Target, an F-BAR domain-containing protein from Teleostei: MDWGTDLWKYVKFVKERTEVEQNYAKQLRNLTKKYSPKRGSKEEQECRFSSHQSFMDILNEVNDYAGQREVIAENMILTICLELSKYLQDLKQERKTVREGNQGG

Starting nanobody, numbered sequentially along the chain: EVQLVESGGGLVQPGGSLRLSCAASGYPLVLANVGWYRQAPGKGREFVAAIDYLDKINYADSVKGRFTISRDNSKNTVYLQMNSLRAEDTAVYYCAAAGALRDEYAYWGQGTQVTVSS

Co-folded model of the target and the binder:
Amino acid sequence: MDWGTDLWKYVKFVKERTEVEQNYAKQLRNLTKKYSPKRGSKEEQECRFSSHQSFMDILNEVNDYAGQREVIAENMILTICLELSKYLQDLKQERKTVREGNQGG
Amino acid sequence: EVQLVESGGGLVQPGGSLRLSCAASGYPLVLANVGWYRQAPGKGREFVAAIDYLDKINYADSVKGRFTISRDNSKNTVYLQMNSLRAEDTAVYYCAAAGALRDEYAYWGQGTQVTVSS
């Protein structure tokens, strides 16, 4: 990756993309909660023995998909964190080498 | 290994200014939630200011208008500019950091002393 003048623009984009993924996951989880029967309710007990079980499977699949979005967000942050850590370490070493070369010169 | 090192503290007269620095190694602060806390002798640790990884800034009411938090990404450093200092600002100031998607500060510096006295 070329880290010249575009580095901080790229970082900003990844941070914003990460927030989009997290908000999407949160909204999916809120949606499934809205349509899920309350724990211990009569509707929950009846769902286990009726055709409503297929709807519950759909809600579970949406929650699993929300989890996948959360993983994507964490992986994007981890990836750019490794790249930035390397960049910052290289920058620090470059400054040290210039100082030592000037004194030795 | 993530380390935070505070600097810039010292002795200053009331009304004076100091700039604190929090330099990080092992993690890019541009991807971190960073906060400043302070602790006066015999008191609990108190929130001062924070900048999150999306650049949202919050201040304690007691420092609003006098303190400014900022970040220099290429130096991997967060600053706290403290103006119009008062005796009640005397404390050890700590820098704390958490990764972008974490709710709790995992890393703390050792602190830098700020003393405001006549």
């Amino acid at each position: 990756m070329d880290w010249g003048t575009d580095l901080w623009k790229y970082v900003k984009f990844v941070k914003e993309r990460t927030e989009v993924e997290q908000n999407y996951a949160k909204q999916l989880r809120n949606l499934t909660k809205k349509y899920s029967p309350k724990r211990g309710s009569k509707e929950e007990q009846e769902c286990r023995f009726s055709s409503h079980q297929s709807f519950m499977d759909i809600l579970n699949e949406v929650n699993d998909y929300a989890g996948q979005r959360e993983v994507i967000a964490e992986n994007m942050i981890l990836t750019i964190c490794l790249e930035l850590s390397k960049y910052l370490q290289d920058l620090k070493q470059e400054r040290k080498t210039v100082r030592e070369g000037n004194q030795g010169g | 290994e993530v380390q935070l090192v505070e600097s810039g503290g010292g002795l200053v007269q009331p009304g004076g200014s100091l700039r604190l620095s929090c330099a990080a190694s092992g993690y890019p602060l541009v991807l971190a939630n960073v906060g400043w806390y302070r602790q006066a002798p015999g008191k609990g640790r108190e929130f001062v200011a924070a900048i999150d990884y999306l650049d949202k800034i919050n201040y304690a009411d007691s420092v609003k208008g006098r303190f400014t938090i900022s970040r220099d990404n290429s130096k991997n450093t967060v600053y706290l500019q403290m103006n119009s200092l008062r005796a009640e600002d005397t404390a050890v100031y700590y820098c704390a950091a958490a990764g972008a998607l974490r709710d709790e500060y995992a890393y703390w510096g050792q602190g830098t002393q700020v003393t405001v006295s006549s």

All structures and binding effects described here were model predictions, and experiments might show something different.

## Candidate 1

The binder substitutions Y53->K in CDR2 and L101->S in CDR3 came out ahead of the starting design in the prediction. K53 kept a backbone hydrogen bond to target K15 but lost the tyrosine's hydrogen bond to target E19. S101 gave up the leucine's packing around target E74 and I77, and neighbouring A100 and R102 also disengaged. Binder D55, however, gained a salt bridge to target K15, which may have offset these losses. Both substitutions were kept, forming the current lead.

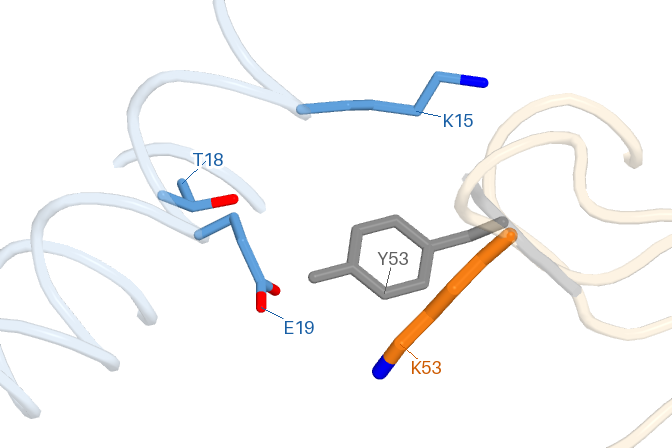
Y53->K near target K15, T18 and E19, with the old side chain gray, the new one orange and target residues blue. The close-ups each come from a single predicted structure, whose polar contacts are dashed; some don't hold up in repeat predictions, and the text doesn't count them.

## Candidate 2

P28->V and V30->E in CDR1, with L54->F and D55->K in CDR2, ranked far lower than the current lead. No reliable binding arrangement emerged. Glutamate probably suited target V11 poorly compared with valine, while lysine at binder position 55 would have turned the attraction to target K15 into repulsion.

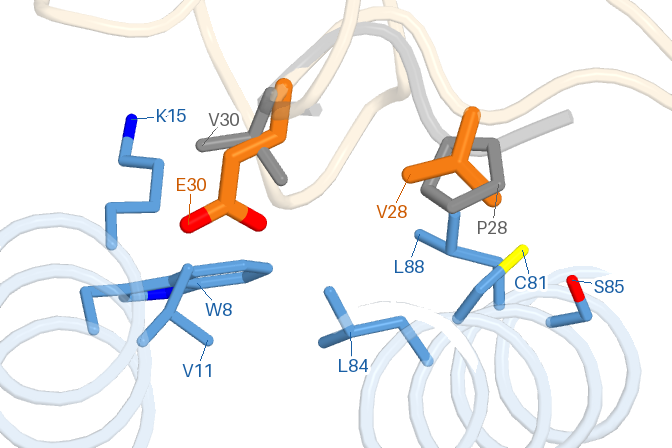
P28->V and V30->E, laid onto the earlier pose near target V11, K15, C81 and L84.

## Candidate 3

Combining P28->L, V30->K, L31->D and L54->W was predicted to diminish binding sharply. The binder could not be placed with confidence. Its V30 had rested against target V11, and its L31 against target K15, I80, C81 and L84, so burying charges on this largely nonpolar surface was a likely cost.

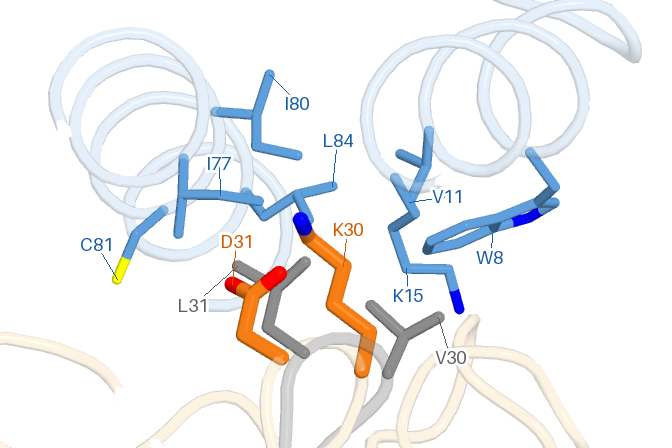
L31->D and V30->K, overlaid on the earlier pose beside target V11, K15, I80 and L84.

## Candidate 4

D52->N in CDR2, together with A100->Y, S101->L and R102->S in CDR3, was expected to help. None of these positions had a steady contact in the current lead. Y100 now packed against target K15, T18 and I77 and hydrogen-bonded to target E19 and the K15 backbone, while L101 lay against target E74, I77 and L78.

Tyrosine's large ring and polar hydroxyl seemed well matched to this mixed surface, and leucine supplied nonpolar bulk beside it. N52 and S102 formed no lasting contacts, although indirect effects could not be excluded. All four substitutions entered the current lead.

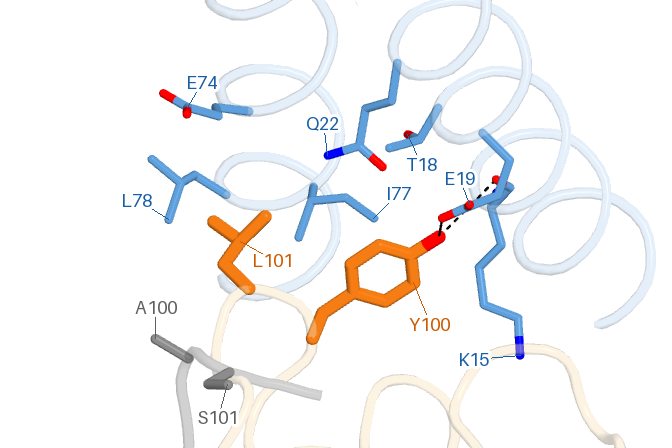
A100->Y and S101->L near target K15, E19, I77 and L78, with the old binder laid onto the new pose.

## Candidate 5

With Y27->R, L31->Y, L54->F and D55->S, the design came out far behind in the prediction. Its placement was uncertain. Serine could not preserve the salt bridge to target K15, and arginine and the bulkier tyrosine may have disturbed CDR1 packing around target C81.

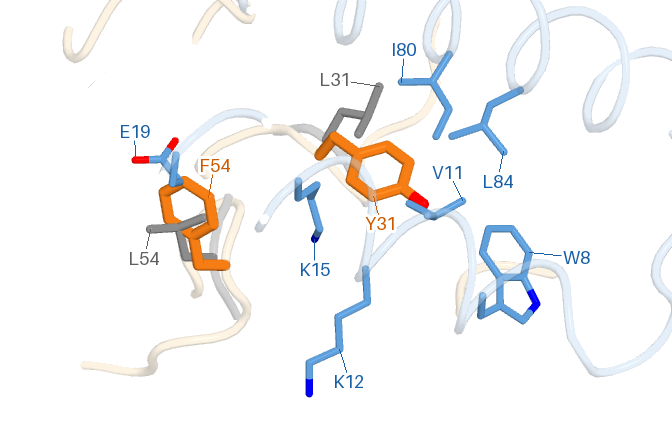
L31->Y and L54->F, superimposed on the earlier pose near target K15, E19, I80 and L84.

## Candidate 6

The pair V30->P and Y100->E was expected to hurt considerably. No dependable pose was found. Proline may have distorted the binder backbone that hydrogen-bonded to target K15, while glutamate would have replaced the ring with a negative charge near target E19.

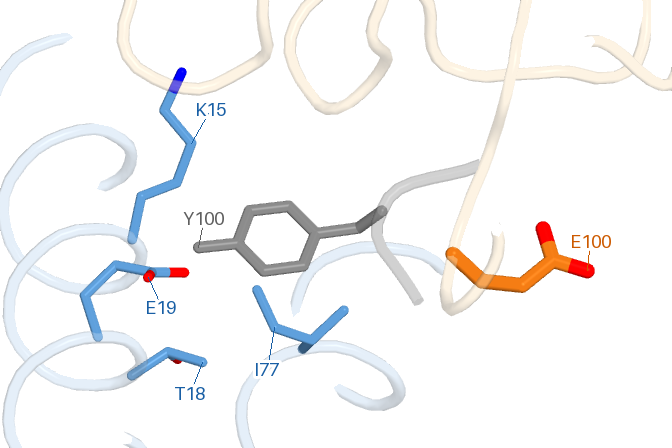
Y100->E, laid onto the earlier pose beside target K15, T18, E19 and I77.

## Candidate 7

Y27->L, V30->L, L31->V and Y100->L together ranked much lower. The binder shifted: L30 touched more of the target, but L27 lost target C81, V31 retained only that residue, and L100 lay against target C81 and L84 without the tyrosine's hydrogen bonds. Hydrophobic character alone apparently could not replace the original shapes and polar contacts.

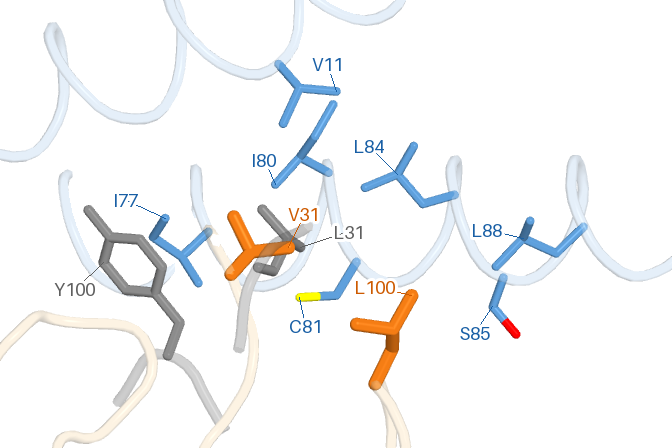
L31->V and Y100->L with target I77, I80, C81 and L84.

## Candidate 8

Introducing V30->T and Y100->A was predicted to diminish binding greatly. The complex had no trustworthy geometry. Threonine would have put a hydroxyl beside nonpolar target V11, and alanine was presumably too short to span target K15, E19 and I77.

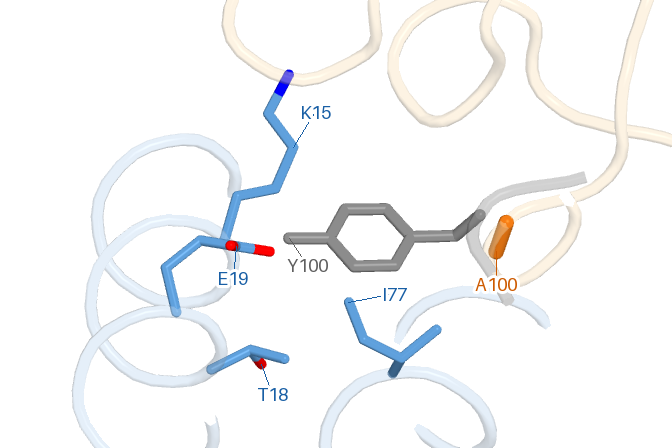
Y100->A, overlaid on the earlier pose near target K15, T18, E19 and I77.

## Candidate 9

The candidate carrying Y27->F, P28->Y, L31->R and Y100->H came out far behind in the prediction. Its position on the target was unresolved. Arginine may have been unwelcome between target K15 and the nonpolar residues that L31 had covered, and histidine lacked tyrosine's reach.

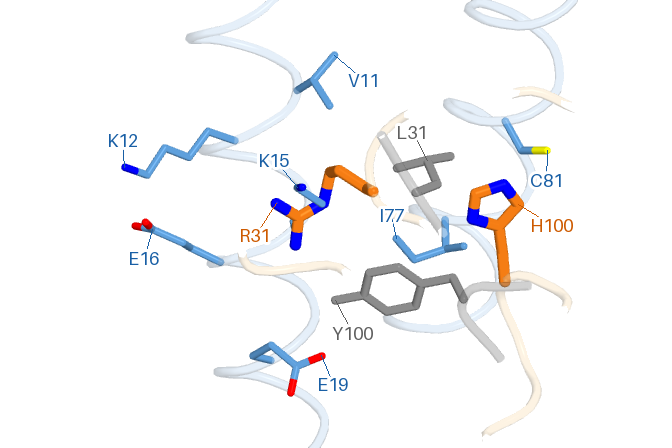
Y100->H and L31->R, placed on the earlier pose beside target K15, E19, I77 and C81.

## Candidate 10

L31->W with Y100->N ranked far below the current lead. The pose was too uncertain to reveal new contacts. Tryptophan may have crowded the leucine's site by target C81 and L84, while asparagine offered hydrogen-bonding groups without a ring's packing surface.

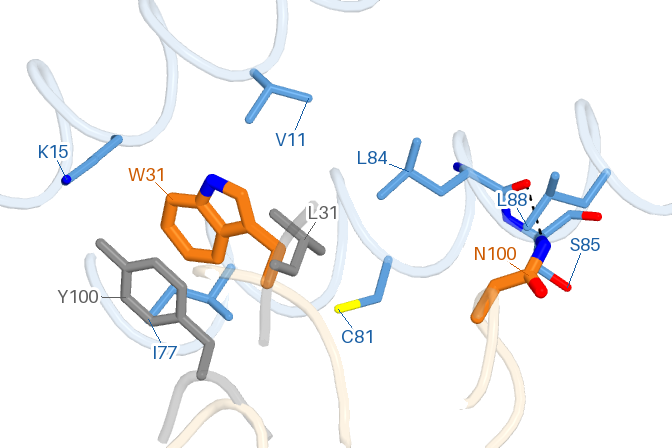
L31->W and Y100->N with target K15, I77, C81 and L84.

## Candidate 11

Two reversions, K53->Y and Y100->A, were expected to hurt substantially. Binder Y53 and L54 regained packing against target K15, but D55 lost its salt bridge to that residue, and A100 touched only target I77. The added packing apparently did not repay these losses.

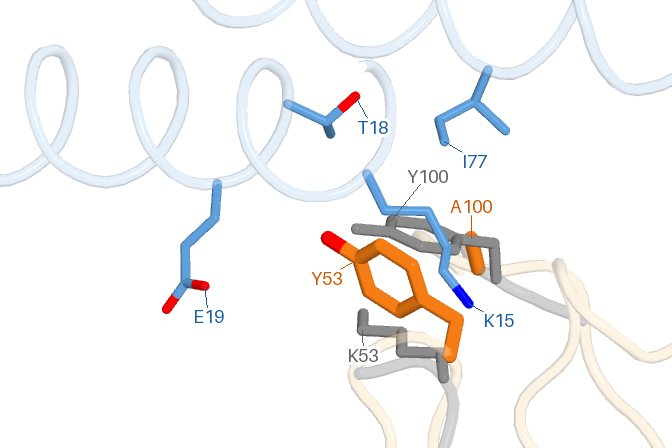
Y100->A and K53->Y beside target K15, T18, E19 and I77.

## Candidate 12

In CDR3, Y100->V and L101->Y were predicted to diminish binding markedly. Neither new residue held a steady contact, whereas both predecessors had packed against target I77 and its surroundings. Moving the aromatic ring one position along therefore seemed no substitute for the earlier arrangement.

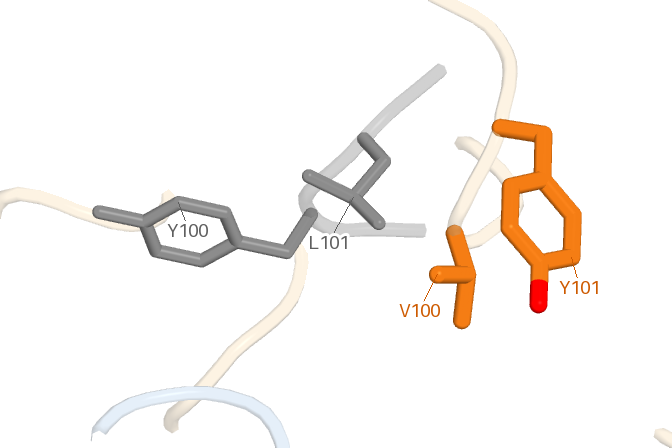
Y100->V and L101->Y, with the old binder laid onto the new pose and no target residue close enough to draw.

## Candidate 13

P28->G, L31->T, Y100->R and L101->N left the design ranking far lower. No convincing complex emerged. Glycine may have loosened CDR1, and the polar or charged replacements probably weakened packing along the target helix bearing I77, C81 and L84.

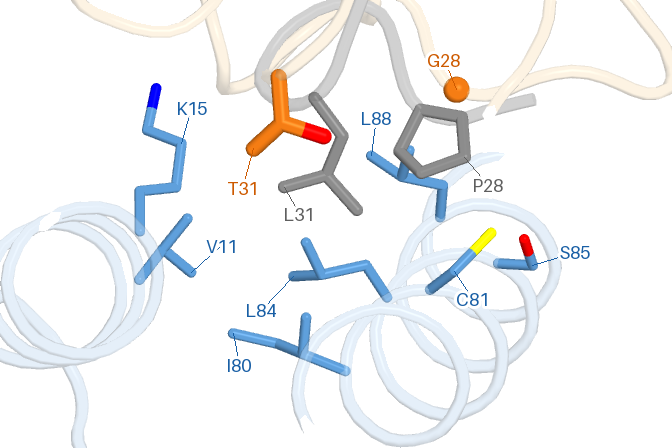
L31->T and P28->G, superimposed on the earlier pose near target I80, C81 and L84.

## Candidate 14

P28->Y paired with K53->N came out behind in the prediction. Y28 extended the proline's contacts to target S85 and L88, and N53 preserved the backbone hydrogen bond to target K15. Despite further packing gains elsewhere, binder Y27 and L31 lost target C81, and Y100 lost its bond to the target K15 backbone. The larger ring may have gained surface by displacing its neighbours.

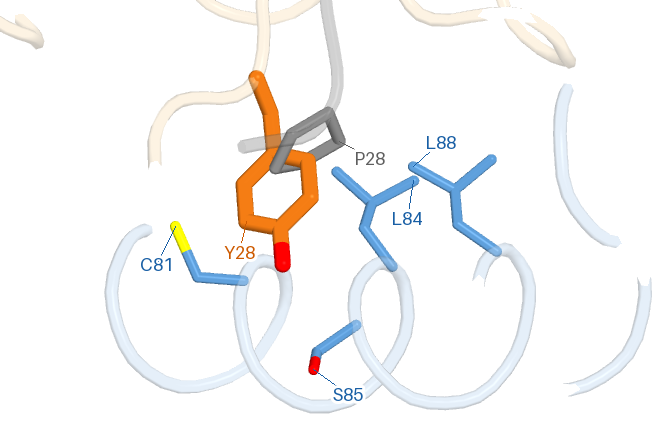
P28->Y beside target C81, L84, S85 and L88.

## Candidate 15

N52->T and Y100->A were together expected to hurt. Binder position 52 had no steady contact before or after, whereas A100 kept only target I77, losing the tyrosine's other packing and its hydrogen bonds. This was the clearest evidence for Y100, although the second substitution prevented a clean attribution.

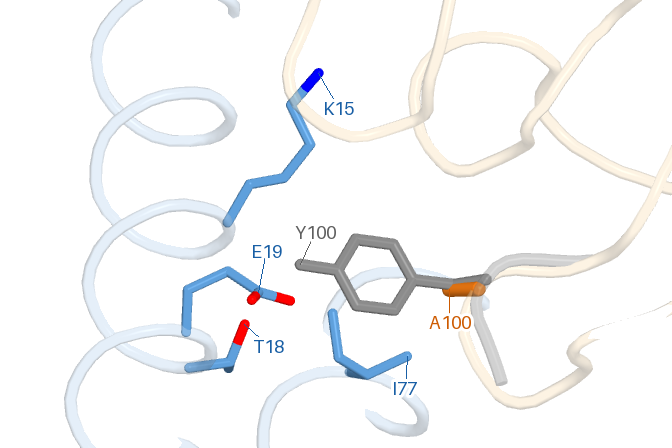
Y100->A with target K15, T18, E19 and I77.

## Candidate 16

The combination of V30->I, K53->L, Y100->T and L101->P ranked much lower. The binder's orientation could not be established. Threonine was probably too short to reproduce the tyrosine's interactions, and proline may have bent CDR3 away from target I77 and L78.

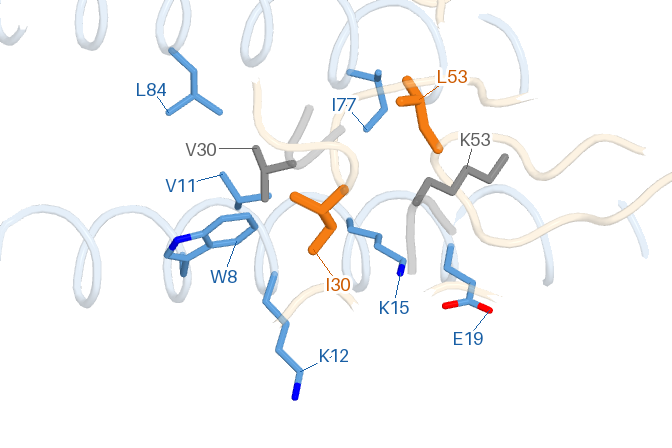
V30->I and K53->L, laid onto the earlier pose near target W8, V11, K15 and E19.

## Candidate 17

K53->F with L101->P was predicted to diminish binding. F53 added packing against target K15 and I77, but P101 only grazed target E74. Binder Y100, though unchanged, lost its contacts with target K15 and E19 and hydrogen-bonded to target Q22 instead, suggesting that its placement depended on the surrounding residues.

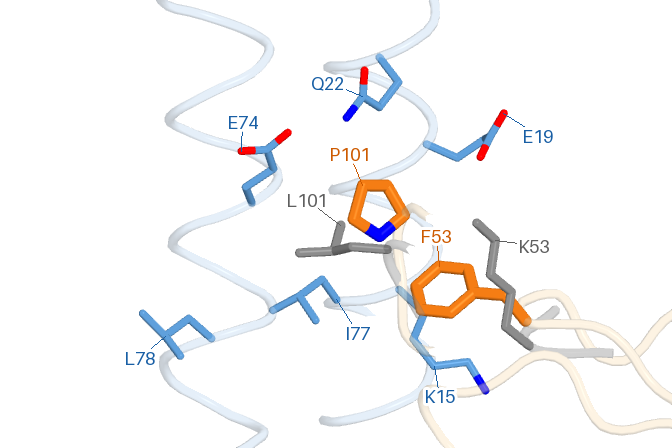
K53->F and L101->P near target K15, E19, Q22, E74 and I77.

## What the predictions favored

Candidate 4 was the best design overall and ranked far higher than the start, with a moderately confident predicted interface. It carried D52->N, Y53->K, A100->Y and R102->S, with L101 restored.

Final sequence: EVQLVESGGGLVQPGGSLRLSCAASGYPLVLANVGWYRQAPGKGREFVAAINKLDKINYADSVKGRFTISRDNSKNTVYLQMNSLRAEDTAVYYCAAAGYLSDEYAYWGQGTQVTVSS

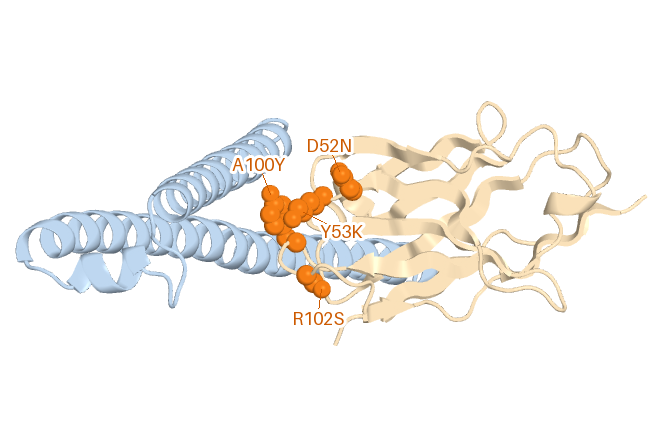
The whole final complex, with the target pale blue, the binder pale orange and side chains that differ from the start as orange spheres.

In the binder's CDR3, the predictions favored tyrosine at position 100, combining ring packing with hydrogen bonds to target K15 and E19, and leucine at 101 against target I77 and L78. In CDR1, they favored aromatic Y27 and the compact, nonpolar P28, V30 and L31, which covered target V11, I80, C81 and L84. CDR2 contributed a backbone hydrogen bond from position 53, which several side chains preserved, leucine at 54 against target E19, and an acidic D55 facing target K15. Framework N73 and N76 rested on target W8 and L88, respectively.

The predictions disfavored designs that put charge or extra bulk into the CDR1 patch, removed the D55 charge, replaced Y100 or placed proline at 101. Because substitutions always came in groups, these preferences remained inferences, but added packing repeatedly failed to compensate for disturbing the existing fit.